Engineer: The target is a response regulator from Alphaproteobacteria, possibly a single domain of it: MTGPLFQKHILTVEDEPLVAMLLEDMLEQEGAIVVGPSMRLDQAMELAQTRKIDAAILDVNLGGQNSFALAELLKERGVPHLFVTGYGESVRSEAQTDAPILAKPFRVTEVRDVLVRLLSETAGR

The starting nanobody is: QVQLQESGGGLVQAGGSLRLSCAVSGIRYSFNSLYWYRQAPGKQRELVAIIKRSGGTAYADSAKGRFTISRDNTKNTVYLQMDNLKPEDTAVYYCNAFDRSNEYWGQGTQVTVSS

Modelled complex:
């Protein structure tokens, strides 16, 4: 396995089990190492502080809490991330972020391509 | 060339059952995971169920307890058993697979549930 996600540690934060399994399956097929998936913000914050993470996929809404504090933590640690939003959710006006945003329903190849781009941009620094 | 072919759709009375099939052809190995999506008129396509190569499954809340996804690796076929169907289940159902960098979709099968 030689793809750009091979052996990369990807934090996945998603409280919908079906979507979490979809993302986990895609990452496993790409040879990545899944950190999580975490369904809770407090658990995800702990993982972000204690585990090796190369990039992250963040659901915006985790059981009524937003993931923006987690995104700031990842940014402080130099970890690139993307947001995944639920139907009809708005992110940019609240989050004030340059991170990529993908709305549900998304294709797993869209998530994969964004991750590859994020990792390429970070590695070039 | 990988192809996905759905079958088993049709018209059914509310409370009835249908079994959808997705046959996978054109691959050298057993396919990994397969996903069922559906799209009702005027709505966005939504994920309904997933089955992993290992047999792990997950379902949308709208399907949980009524739909069962299963696979037969000897036939490279995945099934979606749909029980206690409701008019809200009316949609075109698509199977979808992902193989490394490639994404594959079937042409869909219509399910219509009459009240």
């Amino acid at each position: 396995m030689t793809g750009p996600l091979f052996q990369k540690h990807i934090l996945t934060v998603e409280d919908e089990p079906l979507v979490a399994m979809l993302l986990e399956d895609m990452l496993e097929q790409e040879g990545a190492i899944v950190v999580g998936p975490s369904m809770r913000l407090d658990q995800a914050m702990e993982l972000a502080q204690t585990r090796k993470i190369d990039a992250a996929i963040l659901d915006v809404n985790l059981g009524g809490q937003n993931s923006f504090a987690l995104a700031e933590l990842l940014k402080e640690r130099g970890v690139p991330h993307l947001f995944v939003t639920g139907y009809g959710e708005s992110v940019r006006s609240e989050a004030q972020t340059d991170a990529p945003i993908l709305a549900k329903p998304f294709r797993v190849t869209e998530v994969r391509d964004v991750l590859v781009r994020l990792l390429s941009e970070t590695a070039g620094r | 060339q990988v192809q996905l072919q759905e079958s088993g759709g049709g018209l059914v009375q509310a409370g009835g059952s249908l079994r959808l099939s997705c046959a996978v052809s054109g691959i050298r190995y057993s396919f990994n995971s397969l996903y069922w999506y559906r799209q009702a008129p005027g709505k966005q396509r939504e994920l309904v169920a997933i089955i992993k190569r290992s047999g792990g499954t997950a379902y949308a809340d709208s399907a949980k307890g009524r739909f069962t996804i299963s696979r037969d690796n000897t036939k490279n076929t995945v099934y979606l058993q749909m029980d206690n169907l409701k008019p809200e289940d009316t949609a075109v159902y698509y199977c979808n697979a992902f193989d490394r960098s490639n994404e594959y979709w079937g042409q869909g099968t219509q399910v219509t549930v009459s009240s």

Analyst: Every structure and effect on binding here is a computed estimate, and none is a measurement.

Engineer: Numbering each chain sequentially, the first step combines S33G, Y35D and F98A in the binder. Ser33 and Tyr35 in CDR1 hydrogen-bond to target Asp25, and Tyr35 also rests on Leu22. Phe98 in CDR3 lies against target Met26, Gln29 and Val108. What happens?

Analyst: The trio is predicted to destabilize the complex strongly, leaving no reliable pose. Losing two aromatic rings and two hydrogen-bond partners could explain that, but no single substitution can be blamed. The starting design remains the baseline.

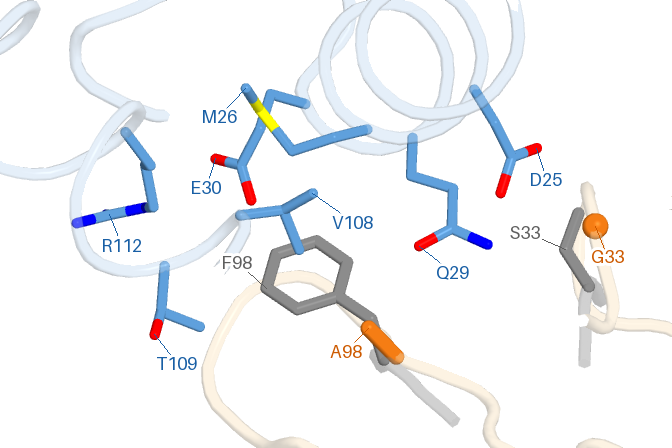
F98A and S33G near target Asp25, Met26, Gln29 and Val108, with old side chains gray, new ones orange and target residues blue. The close-ups each come from a single predicted structure, whose polar contacts are dashed; a bond that most other predictions lack is treated as absent in the text.

Engineer: What about G56R? This CDR2 glycine only grazes target Met21.

Analyst: Predicted stability is about unchanged. Arg56 settles against Met21, while binder Asn32 gains a hydrogen bond to target Asp25 and binder Arg100 meets target Met1. These additions bring no evident benefit, so the baseline stays.

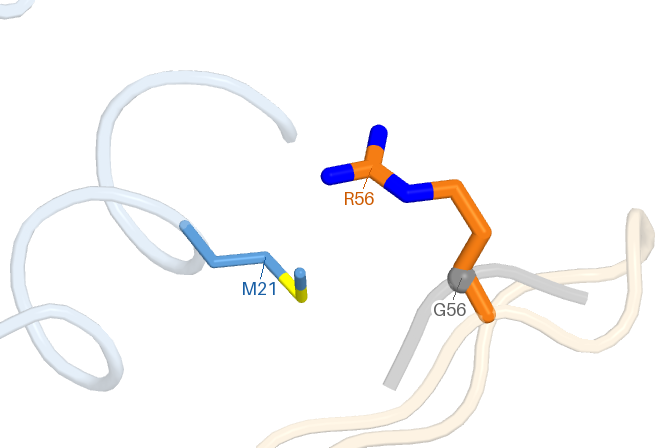
G56R beside target Met21.

Engineer: Next is E103W in CDR3. The glutamate sits against target Arg107 and Thr109, forming a salt bridge with the first and a hydrogen bond with the second.

Analyst: A large destabilization is predicted, with no dependable pose, and we keep Glu103. Tryptophan is bulky and uncharged, so losing the charge pairing with Arg107 is a likely cause.

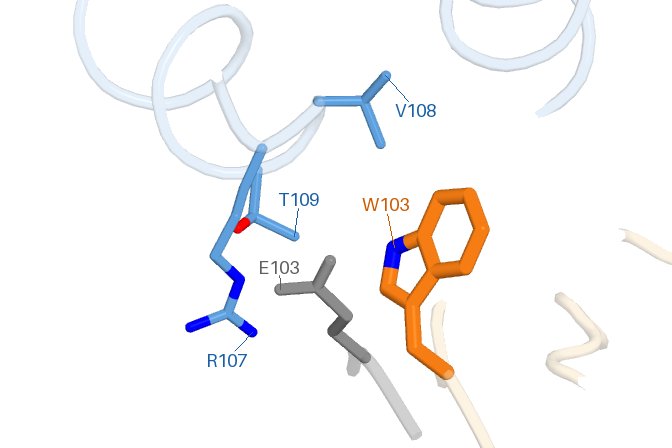
E103W with target Arg107, Val108 and Thr109.

Engineer: And Y35D alone, replacing the tyrosine that touches target Leu22 and Asp25?

Analyst: That is enough for a severe predicted destabilization, and the pose becomes uncertain. Aspartate probably cannot cover the leucine, and it brings a negative charge near Asp25. Tyr35 stays.

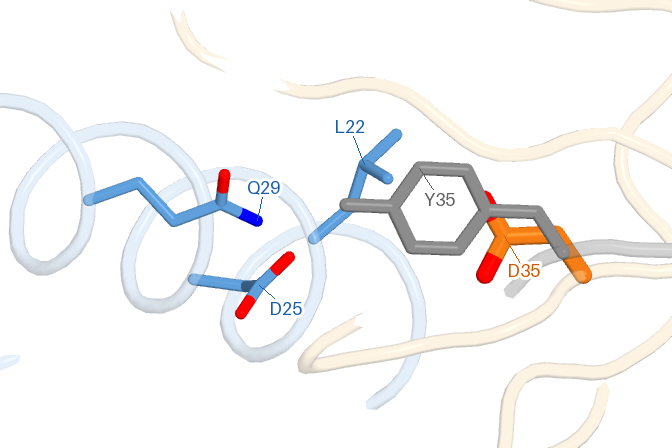
Y35D with target Leu22, Asp25 and Gln29.

Engineer: How does A58I fare? This CDR2 alanine nestles against target Leu18 and Met21.

Analyst: It is predicted to destabilize the complex and is dropped. No clear pose emerges. Isoleucine suits nonpolar neighbors chemically, but there may be too little room for its branched side chain.

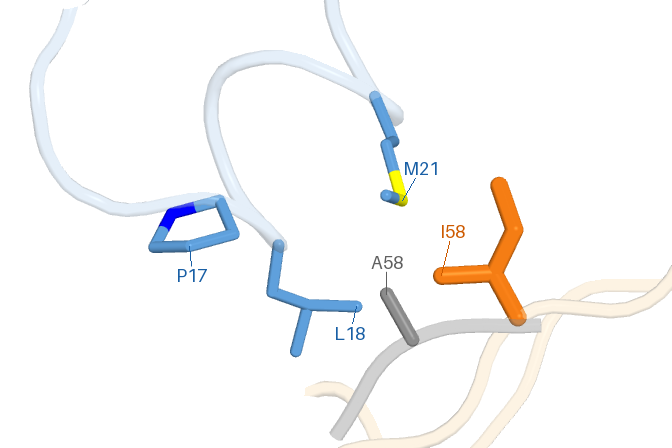
A58I with target Pro17, Leu18 and Met21.

Engineer: Then S33N, at the serine that hydrogen-bonds to target Asp25?

Analyst: The complex is predicted to be destabilized, with no settled pose, so we keep serine. Asparagine can also donate hydrogen bonds, which suggests that size or geometry is the problem.

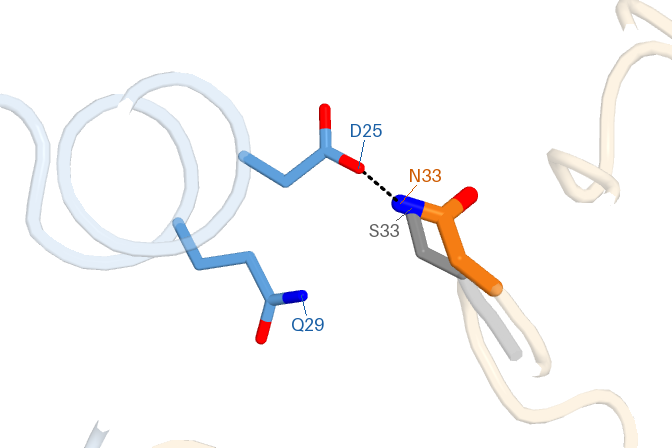
S33N with target Asp25 and Gln29.

Engineer: Now N32Y, S33K and T57Y together. In CDR1, Asn32 leans on target Gln29 and Ser33 bonds to Asp25. In CDR2, Thr57 just brushes target Met21.

Analyst: This set is predicted to destabilize the complex greatly, and it is discarded. Without a trustworthy pose, I can't say that lysine pairs with Asp25. All three side chains grow, so crowding is plausible, though their effects can't be separated.

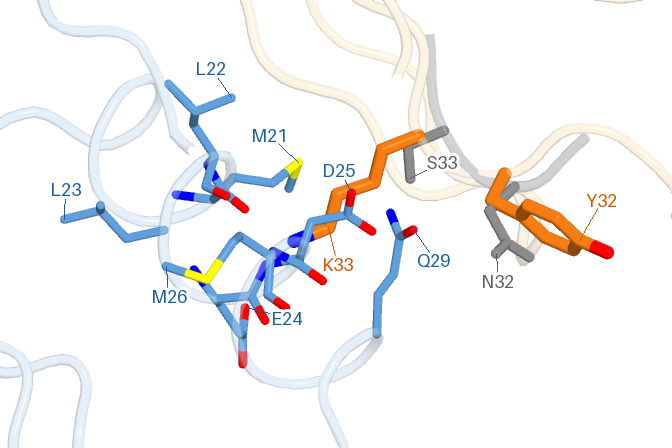
S33K and N32Y laid onto the earlier design's pose, with target residues including Met21, Asp25 and Gln29.

Engineer: What does N32S do to the binder, given that asparagine's contact with target Gln29?

Analyst: It leaves predicted stability essentially level. Ser32 has no consistent target partner, so the original contact seems to contribute little here. The baseline keeps Asn32.

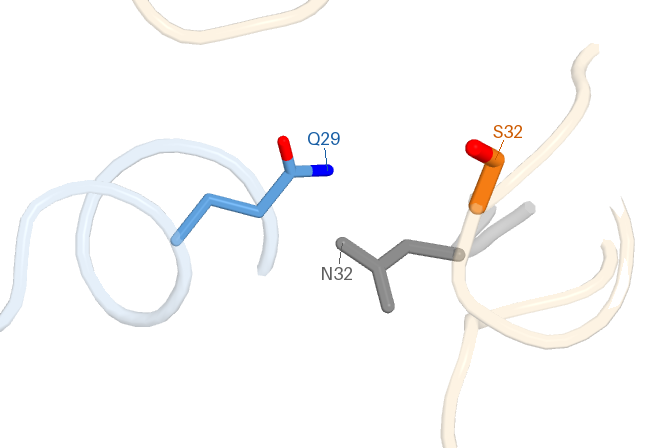
N32S beside target Gln29.

Engineer: Consider S33I, K52R and R100S. Ser33 bonds to target Asp25. Lys52 in CDR2 lies along target Met21 and Asp25 and forms salt bridges with Glu24 and Glu28. Arg100 in CDR3 lightly touches target Gln29, Glu30 and Arg112.

Analyst: Together they are predicted to destabilize the complex sharply, with no credible pose, and none is kept. Arg52 preserves the charge, but crowding from Ile33 or the loss of Arg100 could matter too, so arginine at 52 can't be judged alone.

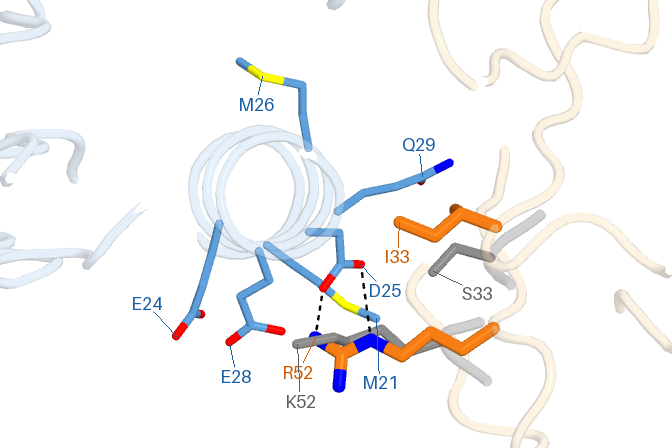
K52R and S33I with target Met21, Glu24, Asp25 and Glu28.

Engineer: And K52Y by itself, at the lysine bridging target Glu24 and Glu28?

Analyst: Here the predicted destabilization is large, and the pose is again unresolved. Tyrosine cannot form either salt bridge, which suggests this acidic patch needs a positive partner. Lys52 stays.

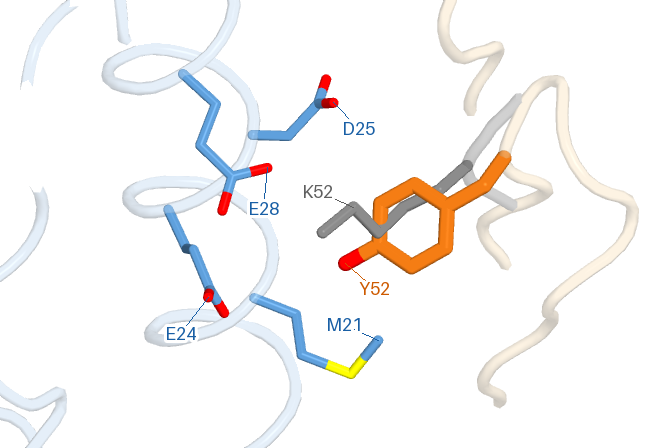
K52Y with target Met21, Glu24, Asp25 and Glu28.

Engineer: What of Y59V? This CDR2 tyrosine makes only glancing contact with target Leu18.

Analyst: It is predicted to stabilize the complex strongly and becomes the baseline. Val59 still only skims Leu18, and binder Asn32 loses its contact with target Gln29. The contacts don't explain the gain.

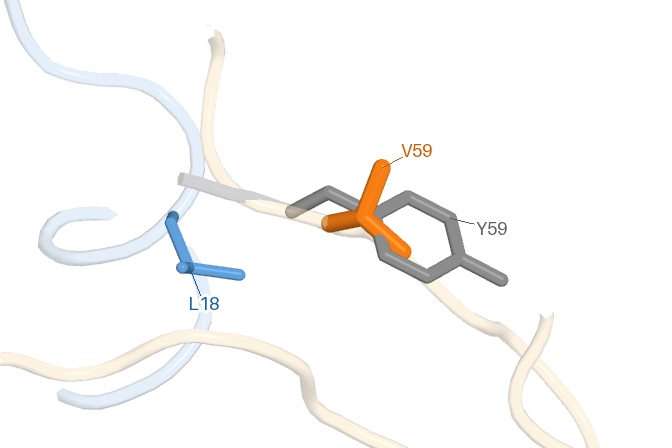
Y59V beside target Leu18.

Engineer: On that baseline come Y35R, G56V and A58V. Tyr35 engages target Leu22 and Asp25, Gly56 grazes target Met21, and Ala58 rests on that same methionine.

Analyst: The prediction is a heavy destabilization with no reliable pose, so the baseline holds. Earlier substitutions at 35 and 58 also fared poorly. Losing the ring or crowding Met21 could contribute, but this step isolates neither.

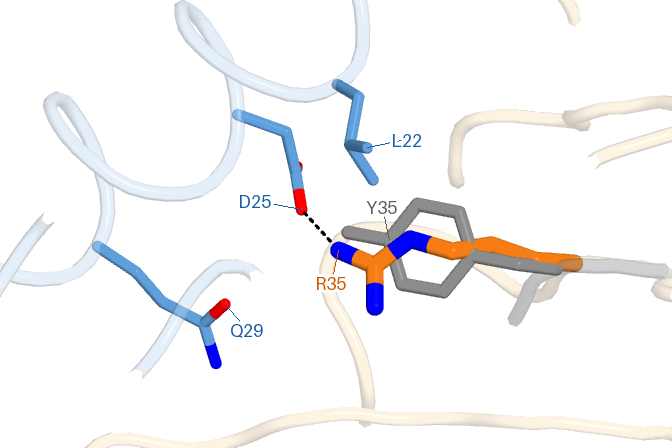
Y35R with target Leu22, Asp25 and Gln29.

Engineer: How about D99Q in CDR3? The aspartate's contact is a backbone hydrogen bond to target Arg112.

Analyst: This is predicted to stabilize the complex, and it joins Y59V in the baseline. Gln99 holds no lasting target contact, but binder Ser101 gains a hydrogen bond to Arg112. The benefit may come indirectly from a shift in the loop.

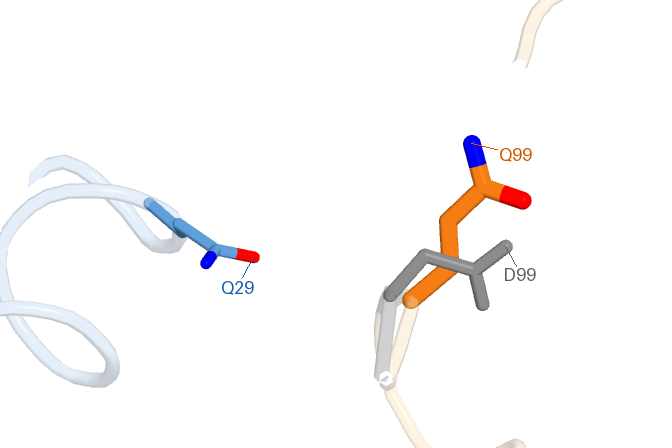
D99Q near target Gln29.

Engineer: G56R returns on this baseline, where the glycine still has only a faint contact with target Met21. What now?

Analyst: This time it is predicted to destabilize the complex and is left out. Yet Arg56 lies on Met21 and forms a salt bridge with target Glu24, while binder Asn32 and the Phe98 backbone gain hydrogen bonds to target Gln29. These contacts don't account for the decline, a reminder that extra bonds need not help.

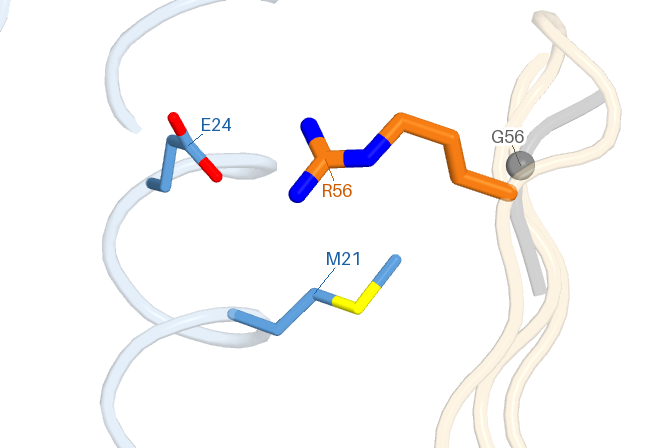
G56R with target Met21 and Glu24.

Engineer: And F98L? The binder's phenylalanine now covers target Met26, Gln29, Val108 and Thr109.

Analyst: A major destabilization is predicted, so Phe98 stays. Leucine retains Met26 and Val108 but loses Gln29 and Thr109. Being hydrophobic seems insufficient, and the broad ring probably fills this site better.

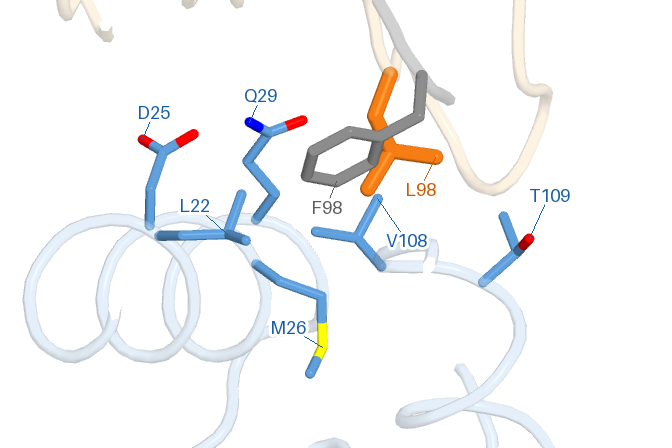
F98L with target Met26, Gln29, Val108 and Thr109.

Engineer: Take S33A, G56R and Q99D together. Ser33 hydrogen-bonds to target Asp25, Gly56 skims target Met21, and Gln99 has no regular partner.

Analyst: The combination is predicted to stabilize the complex and becomes the baseline. Ala33 sits against Asp25, Arg56 contacts Met21 and pairs with target Glu24, and the restored Asp99 brushes target Gln29. Binder Asn32 gains hydrogen bonds to target Asp25 and Glu28 and meets Gln29 again. Binder Ile50, Lys52 and Phe98 lose contact with target Leu22, Asp25 and Thr109, respectively.

Alanine may let CDR1 settle differently, but no substitution earns sole credit. G56R never helped alone and Q99D reverses an earlier gain, so their effects appear to depend on context.

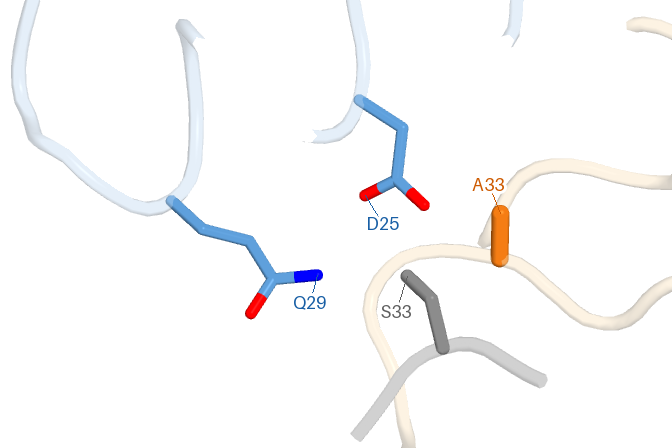
S33A with target Asp25 and Gln29.

Engineer: Which design is best overall?

Analyst: That one, carrying S33A, G56R and Y59V relative to the start. Its complex is predicted to be far more stable, with a confidently modelled interface. The sequence is: QVQLQESGGGLVQAGGSLRLSCAVSGIRYSFNALYWYRQAPGKQRELVAIIKRSGRTAVADSAKGRFTISRDNTKNTVYLQMDNLKPEDTAVYYCNAFDRSNEYWGQGTQVTVSS

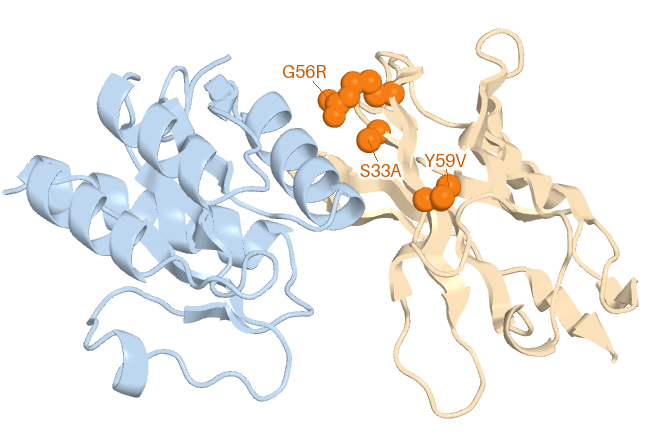
The whole final complex, with the target pale blue, the binder pale orange and side chains that differ from the start as orange spheres.

Engineer: So what does this target want from a binder?

Analyst: The predictions favor nonpolar cover for the target's helical Leu18, Met21, Leu22 and Met26, with complementary charges around it. Binder Tyr35 supplies a ring for target Leu22 and a hydroxyl for Asp25, while Phe98 spans target Met26, Gln29 and Val108. Binder Leu47, Ile50 and a small Ala58 cover target Leu18, with Ile50 also reaching Met21.

For charge, they favor binder Lys52 facing target Glu24 and Glu28, and binder Glu103 facing target Arg107. The best model also pairs binder Arg56 with target Glu24 and binder Arg100 with target Glu30, though neither pairing is shown to help alone. Binder position 33 does best small, as serine or alanine, and valine is favored over tyrosine at 59 for reasons that remain unclear.

The predictions argue against giving up the rings at binder positions 35 and 98, swapping the charges at 52 and 103 for aromatics, or adding bulk at 33 and 58.